Designing a minibinder against DSCD75

The target is the bacterial protein annotated as mesenchymal stem cell protein DSCD75.

Target sequence: MNLYIRLLVLLIRGLFFKPRITDMMAVQSLRFNVLPNDLDSNMHMNNGRYLTIMDLGRFDLILRNGLLRAMIKRKAIPVLASVSTRYRISLAPFEPYRLETRVICWDPKWVYMEQRFVITKGKKAGAVAAIALVKGGFYDQVAKRTVPTEELLGIIGMKFKSPPMPDHVRGWVEAEDALRSVTAE

Starting binder sequence: SHHEEARREAAAFFLFLSRVLMAIYKYLKRLADENGASDEMRDRIQRIKEVADYSYWLKELLQ

Folding the sequences together gives this model.
């Protein structure tokens, strides 16, 4: 139950100690150590565990930026459409790292985020061990549809337009669309 | 099956979380009503209730 303990710690810190996020575009960080139950058989952090740790980073944003309140009112849940992870440096047992999460841009249906695993101590301090692009959204359980992004942003009072989609995100989105088409007839 | 067991574990966690947060909410709400509290503090107290209610709803969704 290591991940549930981490979720509980995140909730306690976010509800009682951390400030509300006022700049949605700012990088947010969570600190971790690689624990024994994170490891695979070759004594490195399991590749699948990166995905579950990244879920915590995105939940921290939702908890602290006002979207949780909107999701509660809409009976919506976060949904993950796709993740692309590039692994660069293996994380060793007990290695301290931070997870950085930032919003890049959005379209009418999806929010695009970048998440980074950054080593925080030792000779490799500051090195990016892994980087990911994330495509996520919100599913309205009452309406049975994905919540349009501008609707959620409007509920929390945000009036600004999405930044332009960077070329590397656009290329990834195009590859994702092509992949989805492979299963369509 | 592993998926059914995982759902039961998740449902149990969200029920536990809902109960704990609701207890904390009720205690802090009473203190705030009796002693006064800033708008910021009342907002945090209300957010605890909102997370408790959402956790209960997620538990029901998983069952």
């Amino acid at each position: 139950m290591n991940l549930y303990i981490r979720l509980l710690v995140l909730l306690i810190r976010g509800l009682f100690f951390k400030p509300r996020i006022t700049d949605m575009m700012a990088v947010q960080s969570l600190r971790f150590n690689v624990l024994p139950n994170d490891l695979d058989s070759n004594m490195h952090m399991n590749n699948g565990r990166y995905l579950t740790i990244m879920d915590l980073g995105r939940f921290d944003l939702i908890l602290r930026n006002g979207l949780l309140r909107a999701m509660i009112k809409r009976k919506a849940i976060p949904v993950l459409a796709s993740v692309s992870t590039r692994y660069r440096i293996s994380l060793a047992p007990f290695e301290p790292y931070r997870l950085e999460t930032r919003v890049i841009c959005w379209d009418p249906k999806w929010v695009y985020m970048e998440q980074r695993f950054v080593i925080t101590k030792g000779k490799k301090a500051g090195a990016v061990a892994a980087i990911a692009l994330v495509k996520g959204g919100f599913y309205d359980q009452v309406a049975k549809r994905t919540v349009p992004t501008e609707e959620l942003l409007g509920i929390i009072g945000m009036k600004f337009k999405s930044p332009p989609m960077p070329d590397h995100v656009r290329g990834w989105v195009e590859a994702e669309d092509a992949l989805r088409s492979v299963t369509a007839e | 099956s592993h998926h059914e067991e995982a759902r039961r574990e998740a449902a149990a966690f969200f029920l536990f979380l809902s109960r704990v947060l609701m207890a904390i909410y009720k205690y802090l709400k009473r203190l705030a009503d009796e002693n006064g509290a800033s708008d910021e503090m009342r907002d945090r107290i209300q957010r605890i209730k909102e997370v408790a209610d959402y956790s209960y709803w997620l538990k029901e969704l998983l069952q």

All structures here are computed, and every verdict on binding is a prediction from a modeled interface, not a measurement.

1. What does L28G do in the binder's first helix, where the leucine only grazes target F16? The variant is level with the starting design in silico and is not kept. Glycine makes no lasting target contact, while binder R44 gains a hydrogen bond to the backbone of target F16. The leucine's glancing contact probably contributes little.

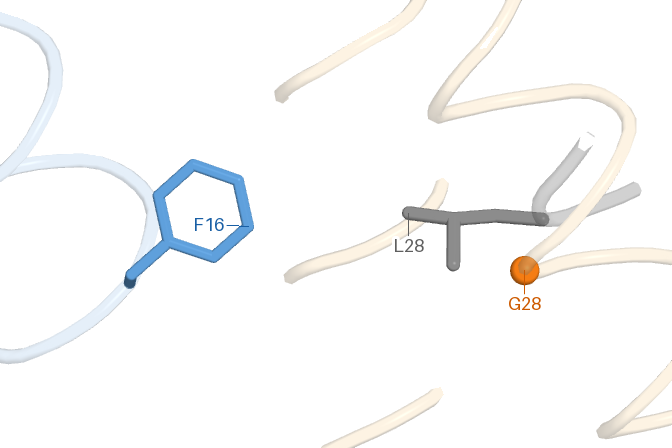
Close-up of L28G beside target F16, with the old side chain in gray, the new one in orange and the target in blue. These views use one predicted model apiece and draw its polar contacts as dashes; only those that persist from model to model count as bonds in the text.

2. Binder E40, in the second helix, has no stable contact with the target, so how does E40D fare? It brings a predicted gain and becomes the best design so far. D40 forms a salt bridge with target R20, perhaps because the shorter side chain positions its charge better. Elsewhere, binder L21 and L28 settle against target L11 and F16, respectively, binder R47 hydrogen-bonds to the backbone of target L63, and binder V51 loses touch with target L15.

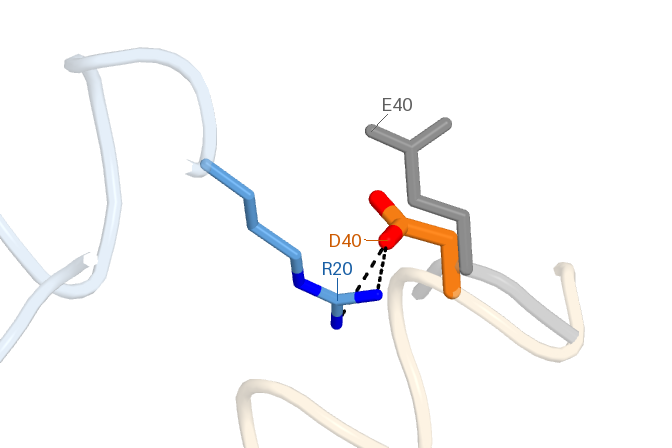
Close-up of E40D with target R20.

3. What follows from R44K, which replaces an arginine that hydrogen-bonds to the backbone of target L15 and lies near the like charge of target R20? The predicted loss is large, and R44 stays. The variant cannot be placed reliably on the target, so its contacts are unknown. Lysine keeps the charge but may not reproduce the hydrogen-bonding geometry of arginine's flat end group.

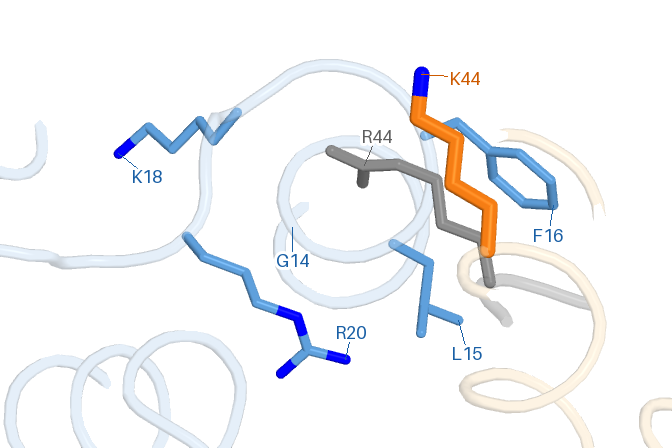
Close-up of R44K with target G14, L15, F16, K18 and R20.

4. Binder D43 forms salt bridges with target R20 and R69; what is the effect of D43R? This variant is far inferior by the score and is dropped. No dependable binding arrangement emerges. The likely cause is that a positive charge between these target arginines turns attraction into repulsion.

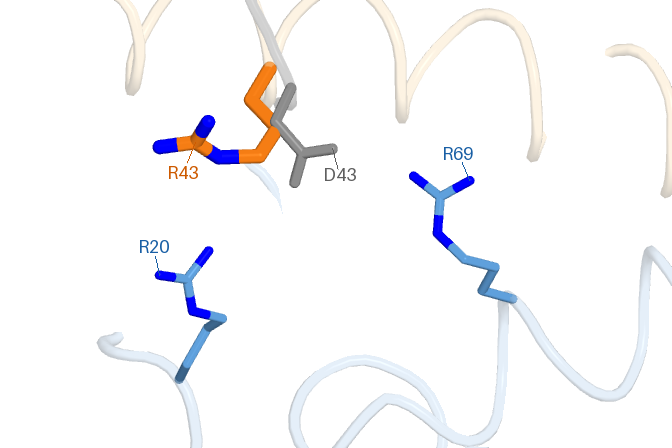
Close-up of D43R with target R20 and R69.

5. Does V51I matter in the second helix, where the valine rests against target L11? The mutation is expected to enhance affinity and is carried forward with E40D. I51 still touches target L11, binder L17 gains contact with target L7, and binder D43 loses its salt bridge to target R20. The extra methyl group plausibly fills this hydrophobic part of the interface more snugly.

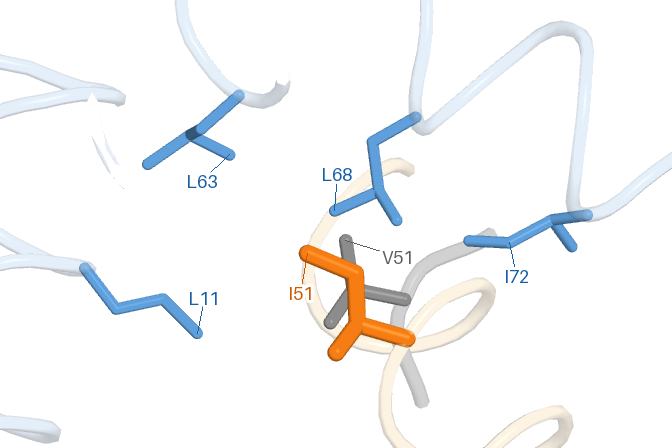
Close-up of V51I with target L11, L63, L68 and I72.

6. Binder R47 lies against target L15 and the similarly charged R69, and hydrogen-bonds to the backbone of target L63, so what comes of R47Y? It outperforms the best design so far in silico and takes its place. Tyrosine keeps those contacts and also packs against target L63. Binder D40 and D43 now both show salt bridges to target R20, although binder R44 sits near that positive charge and first-helix contacts with target Y4, L7 and L8 fade. A neutral ring probably suits this mix of leucines and arginines by packing without repulsion.

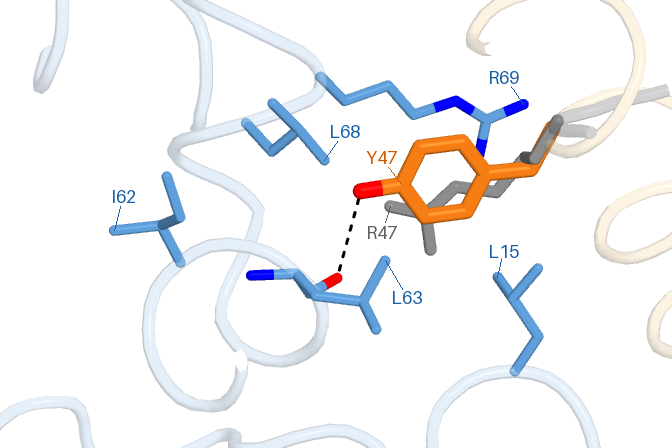
Close-up of R47Y with target L15, I62, L63, L68 and R69.

7. How does the design respond to N35E, at a first-helix position with no persistent target contact? The mutation is predicted to be harmless but no help, and it is left out. The glutamate finds no partner either, and its charge is presumably too distant to matter.

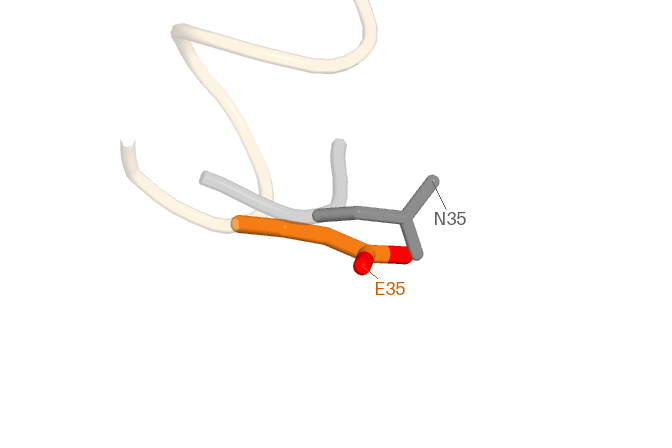
Close-up of N35E, with no target residue near enough to be drawn.

8. What about M22D, which also puts an acid in place of a first-helix residue that does not engage the target? Predicted binding is about the same, so M22 remains. The aspartate stays out of the interface, which probably explains the result, though binder V20 picks up a contact with target L8.

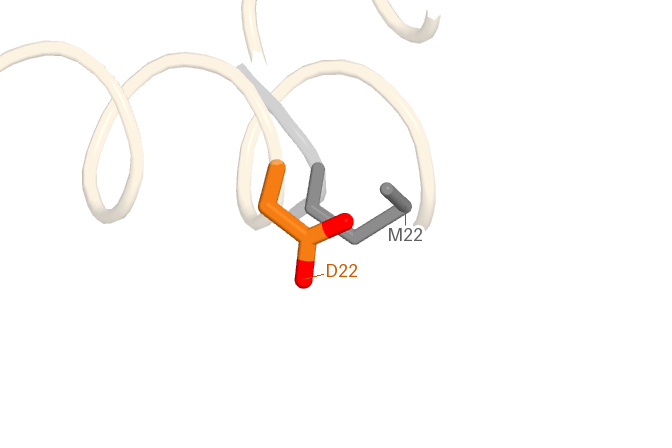
Close-up of M22D, with no target residue within drawing range.

9. Binder R44 now leans on the positively charged target R20 while hydrogen-bonding to the backbone of target L15; what does R44Q change? By the score, very little, and it is not adopted. Glutamine preserves the backbone bond and adds a hydrogen bond to target R20. Binder L17 gains contact with target L11, but binder D40 loses its salt bridge to target R20 and binder I51 parts from target L68. Taken with R44K, this suggests that hydrogen-bonding geometry matters more here than positive charge.

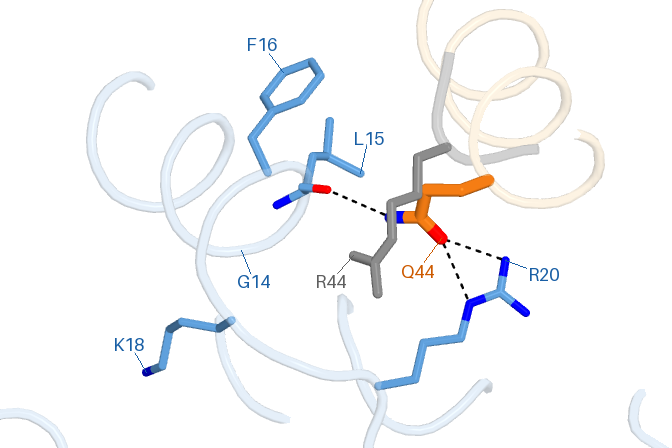
Close-up of R44Q with target G14, L15, F16, K18 and R20.

10. What happens with E50W, given that the glutamate makes a salt bridge with target R69? The mutation is predicted to be very harmful and is discarded. Tryptophan lies against target R69 and K73, and binder W57 reaches target Q141, but the salt bridge is gone. Added bulk seems a poor substitute for a negative charge beside these basic residues.

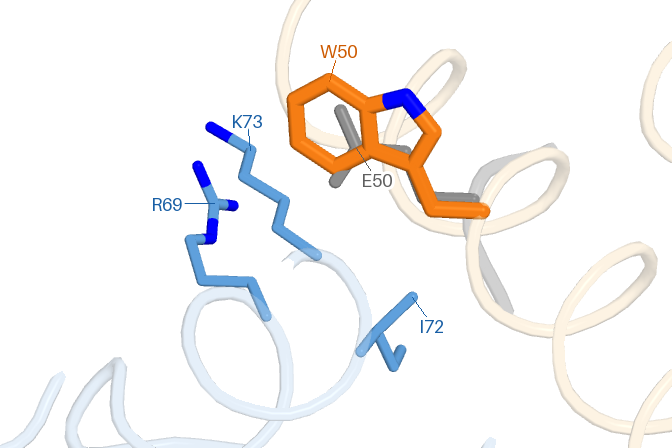
Close-up of E50W with target R69, I72 and K73.

11. Binder F13 nestles against target Y4 and L7, so does F13Y make a difference? The variant roughly ties with the best design so far in silico, and F13 is retained. Tyrosine holds the same packing and adds a hydrogen bond to the backbone of target Y4. That bond may only repay the cost of taking the hydroxyl out of water.

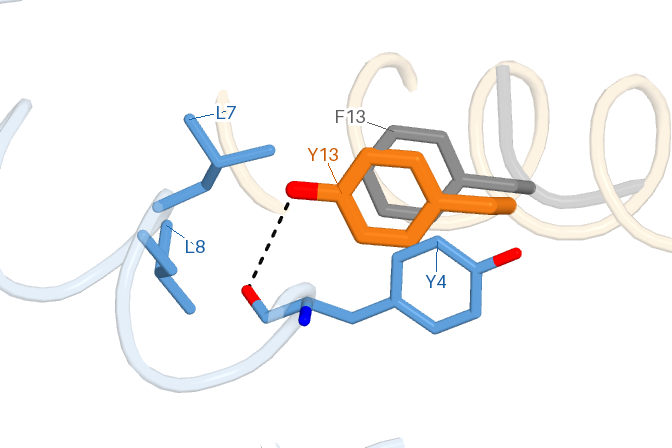
Close-up of F13Y with target Y4, L7 and L8.

12. How does W57Q play out late in the second helix, where the tryptophan covers target K75 and I77? It is expected to reduce affinity, so W57 stays. Glutamine keeps no steady hold on the target, probably because it lacks the broad ring that lies across the isoleucine and the nonpolar stem of the lysine.

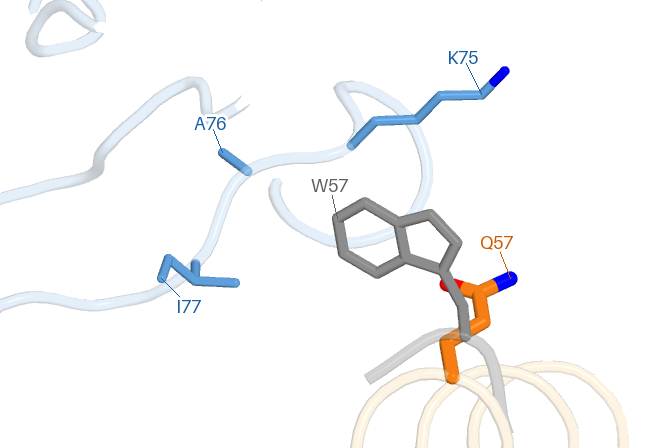
Close-up of W57Q with target K75, A76 and I77.

13. With binder L28 now resting on target F16, what is the result of L28K? There is no clear predicted gain or loss, and the leucine is kept. Lysine also touches target F16, presumably through its carbon chain, which would explain the tolerance. New hydrogen bonds join the backbone of binder D40 to target R20, and binder R44 to the backbone of target K18.

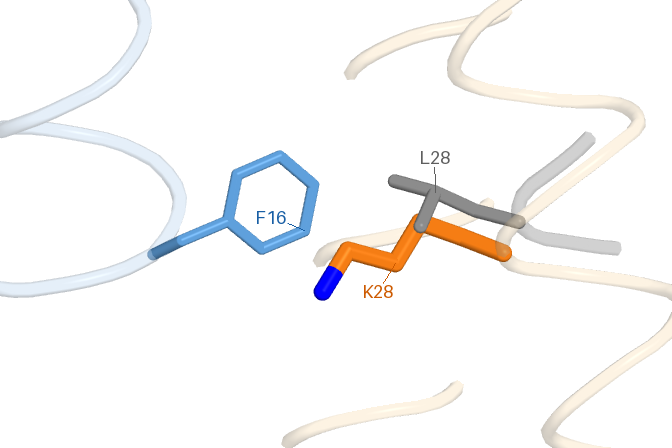
Close-up of L28K with target F16.

14. Binder I48 meets target F16 from the second helix; where does I48A leave the design? The variant is superior by the score and becomes the best design so far. Alanine only brushes target L15 and F16, but binder I24 now packs against target F16 and binder L17 against target L11. The backbone of binder D40 also hydrogen-bonds to target R20, while binder I51 loses contact with target L68. The smaller side chain may let the first helix seat more closely.

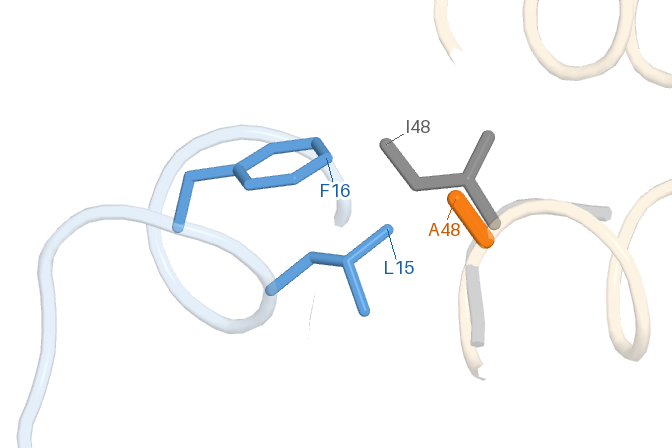
Close-up of I48A with target L15 and F16.

15. What does Y47Q bring, when the tyrosine touches target L15, L63 and R69 and hydrogen-bonds to the L63 backbone? Expected affinity is essentially unchanged, and Y47 stays. Glutamine packs against target L15 and R69 and hydrogen-bonds to target R20. Binder D40 loses its hydrogen bond and salt bridge to target R20, while binder I51 regains target L68. Since either neutral residue serves, the earlier gain from R47Y may owe more to removing a positive charge than to adding a ring.

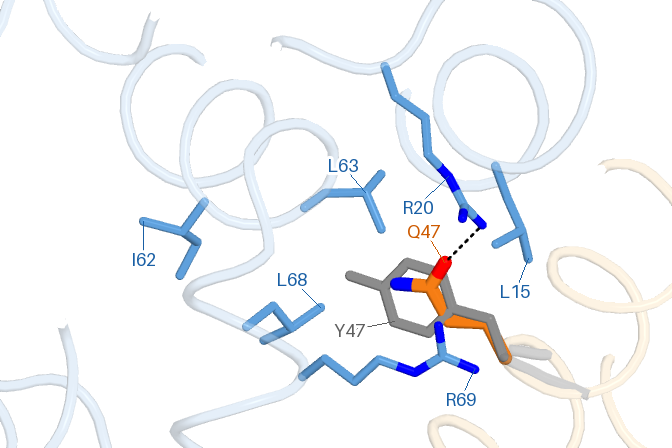
Close-up of Y47Q with target L15, R20, I62, L63, L68 and R69.

The best design overall is variant 14, which combines E40D, R47Y, I48A and V51I. It far outperforms the starting design in silico, and its interface is predicted with confidence.

Final binder sequence: SHHEEARREAAAFFLFLSRVLMAIYKYLKRLADENGASDDMRDRIQYAKEIADYSYWLKELLQ

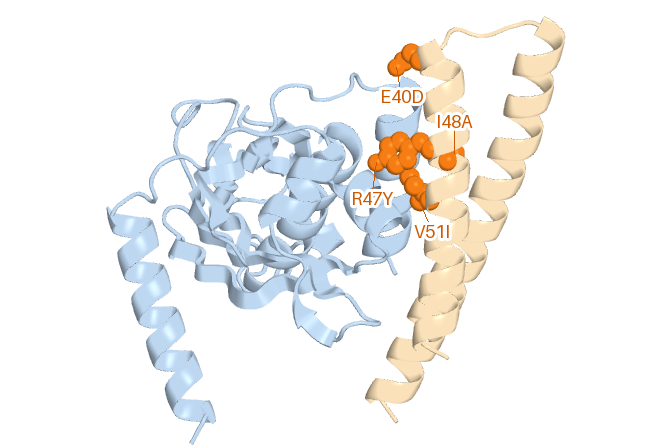
The whole final complex, with the target in pale blue, the binder in pale orange and the side chains that differ from the start as orange spheres.

The predictions favor a binder whose second helix meets target R20 and R69 with acids: D40 pairs with R20, D43 with both, and E50 with R69. Among these acids, binder position 47 does best with a neutral side chain, tyrosine or glutamine. Position 44 calls for one that can hydrogen-bond to the backbone of target L15, as arginine and glutamine do.

The rest of the modeled interface is mostly hydrophobic. On the first helix, binder E9 touches target Y4, an aromatic ring at 13 covers target Y4 and L7, binder L17 and L21 meet target L11, and binder I24 and L28 meet target F16. On the second, the predictions prefer isoleucine to valine at 51, against target L11 and L15, and a small alanine to isoleucine at 48. They also favor the large ring of binder W57 over target K75, I77 and Q141. Binder Y54 lies on target M71 and I72 and hydrogen-bonds to the backbone of target A76, though no variant tests it.

The mutations tried at binder positions 13, 22, 28 and 35 make little predicted difference. What the predictions argue against is a positive charge at 43 or 47, lysine at 44, trading the acid at 50 for a bulky ring, and trading the ring at 57 for a smaller polar side chain.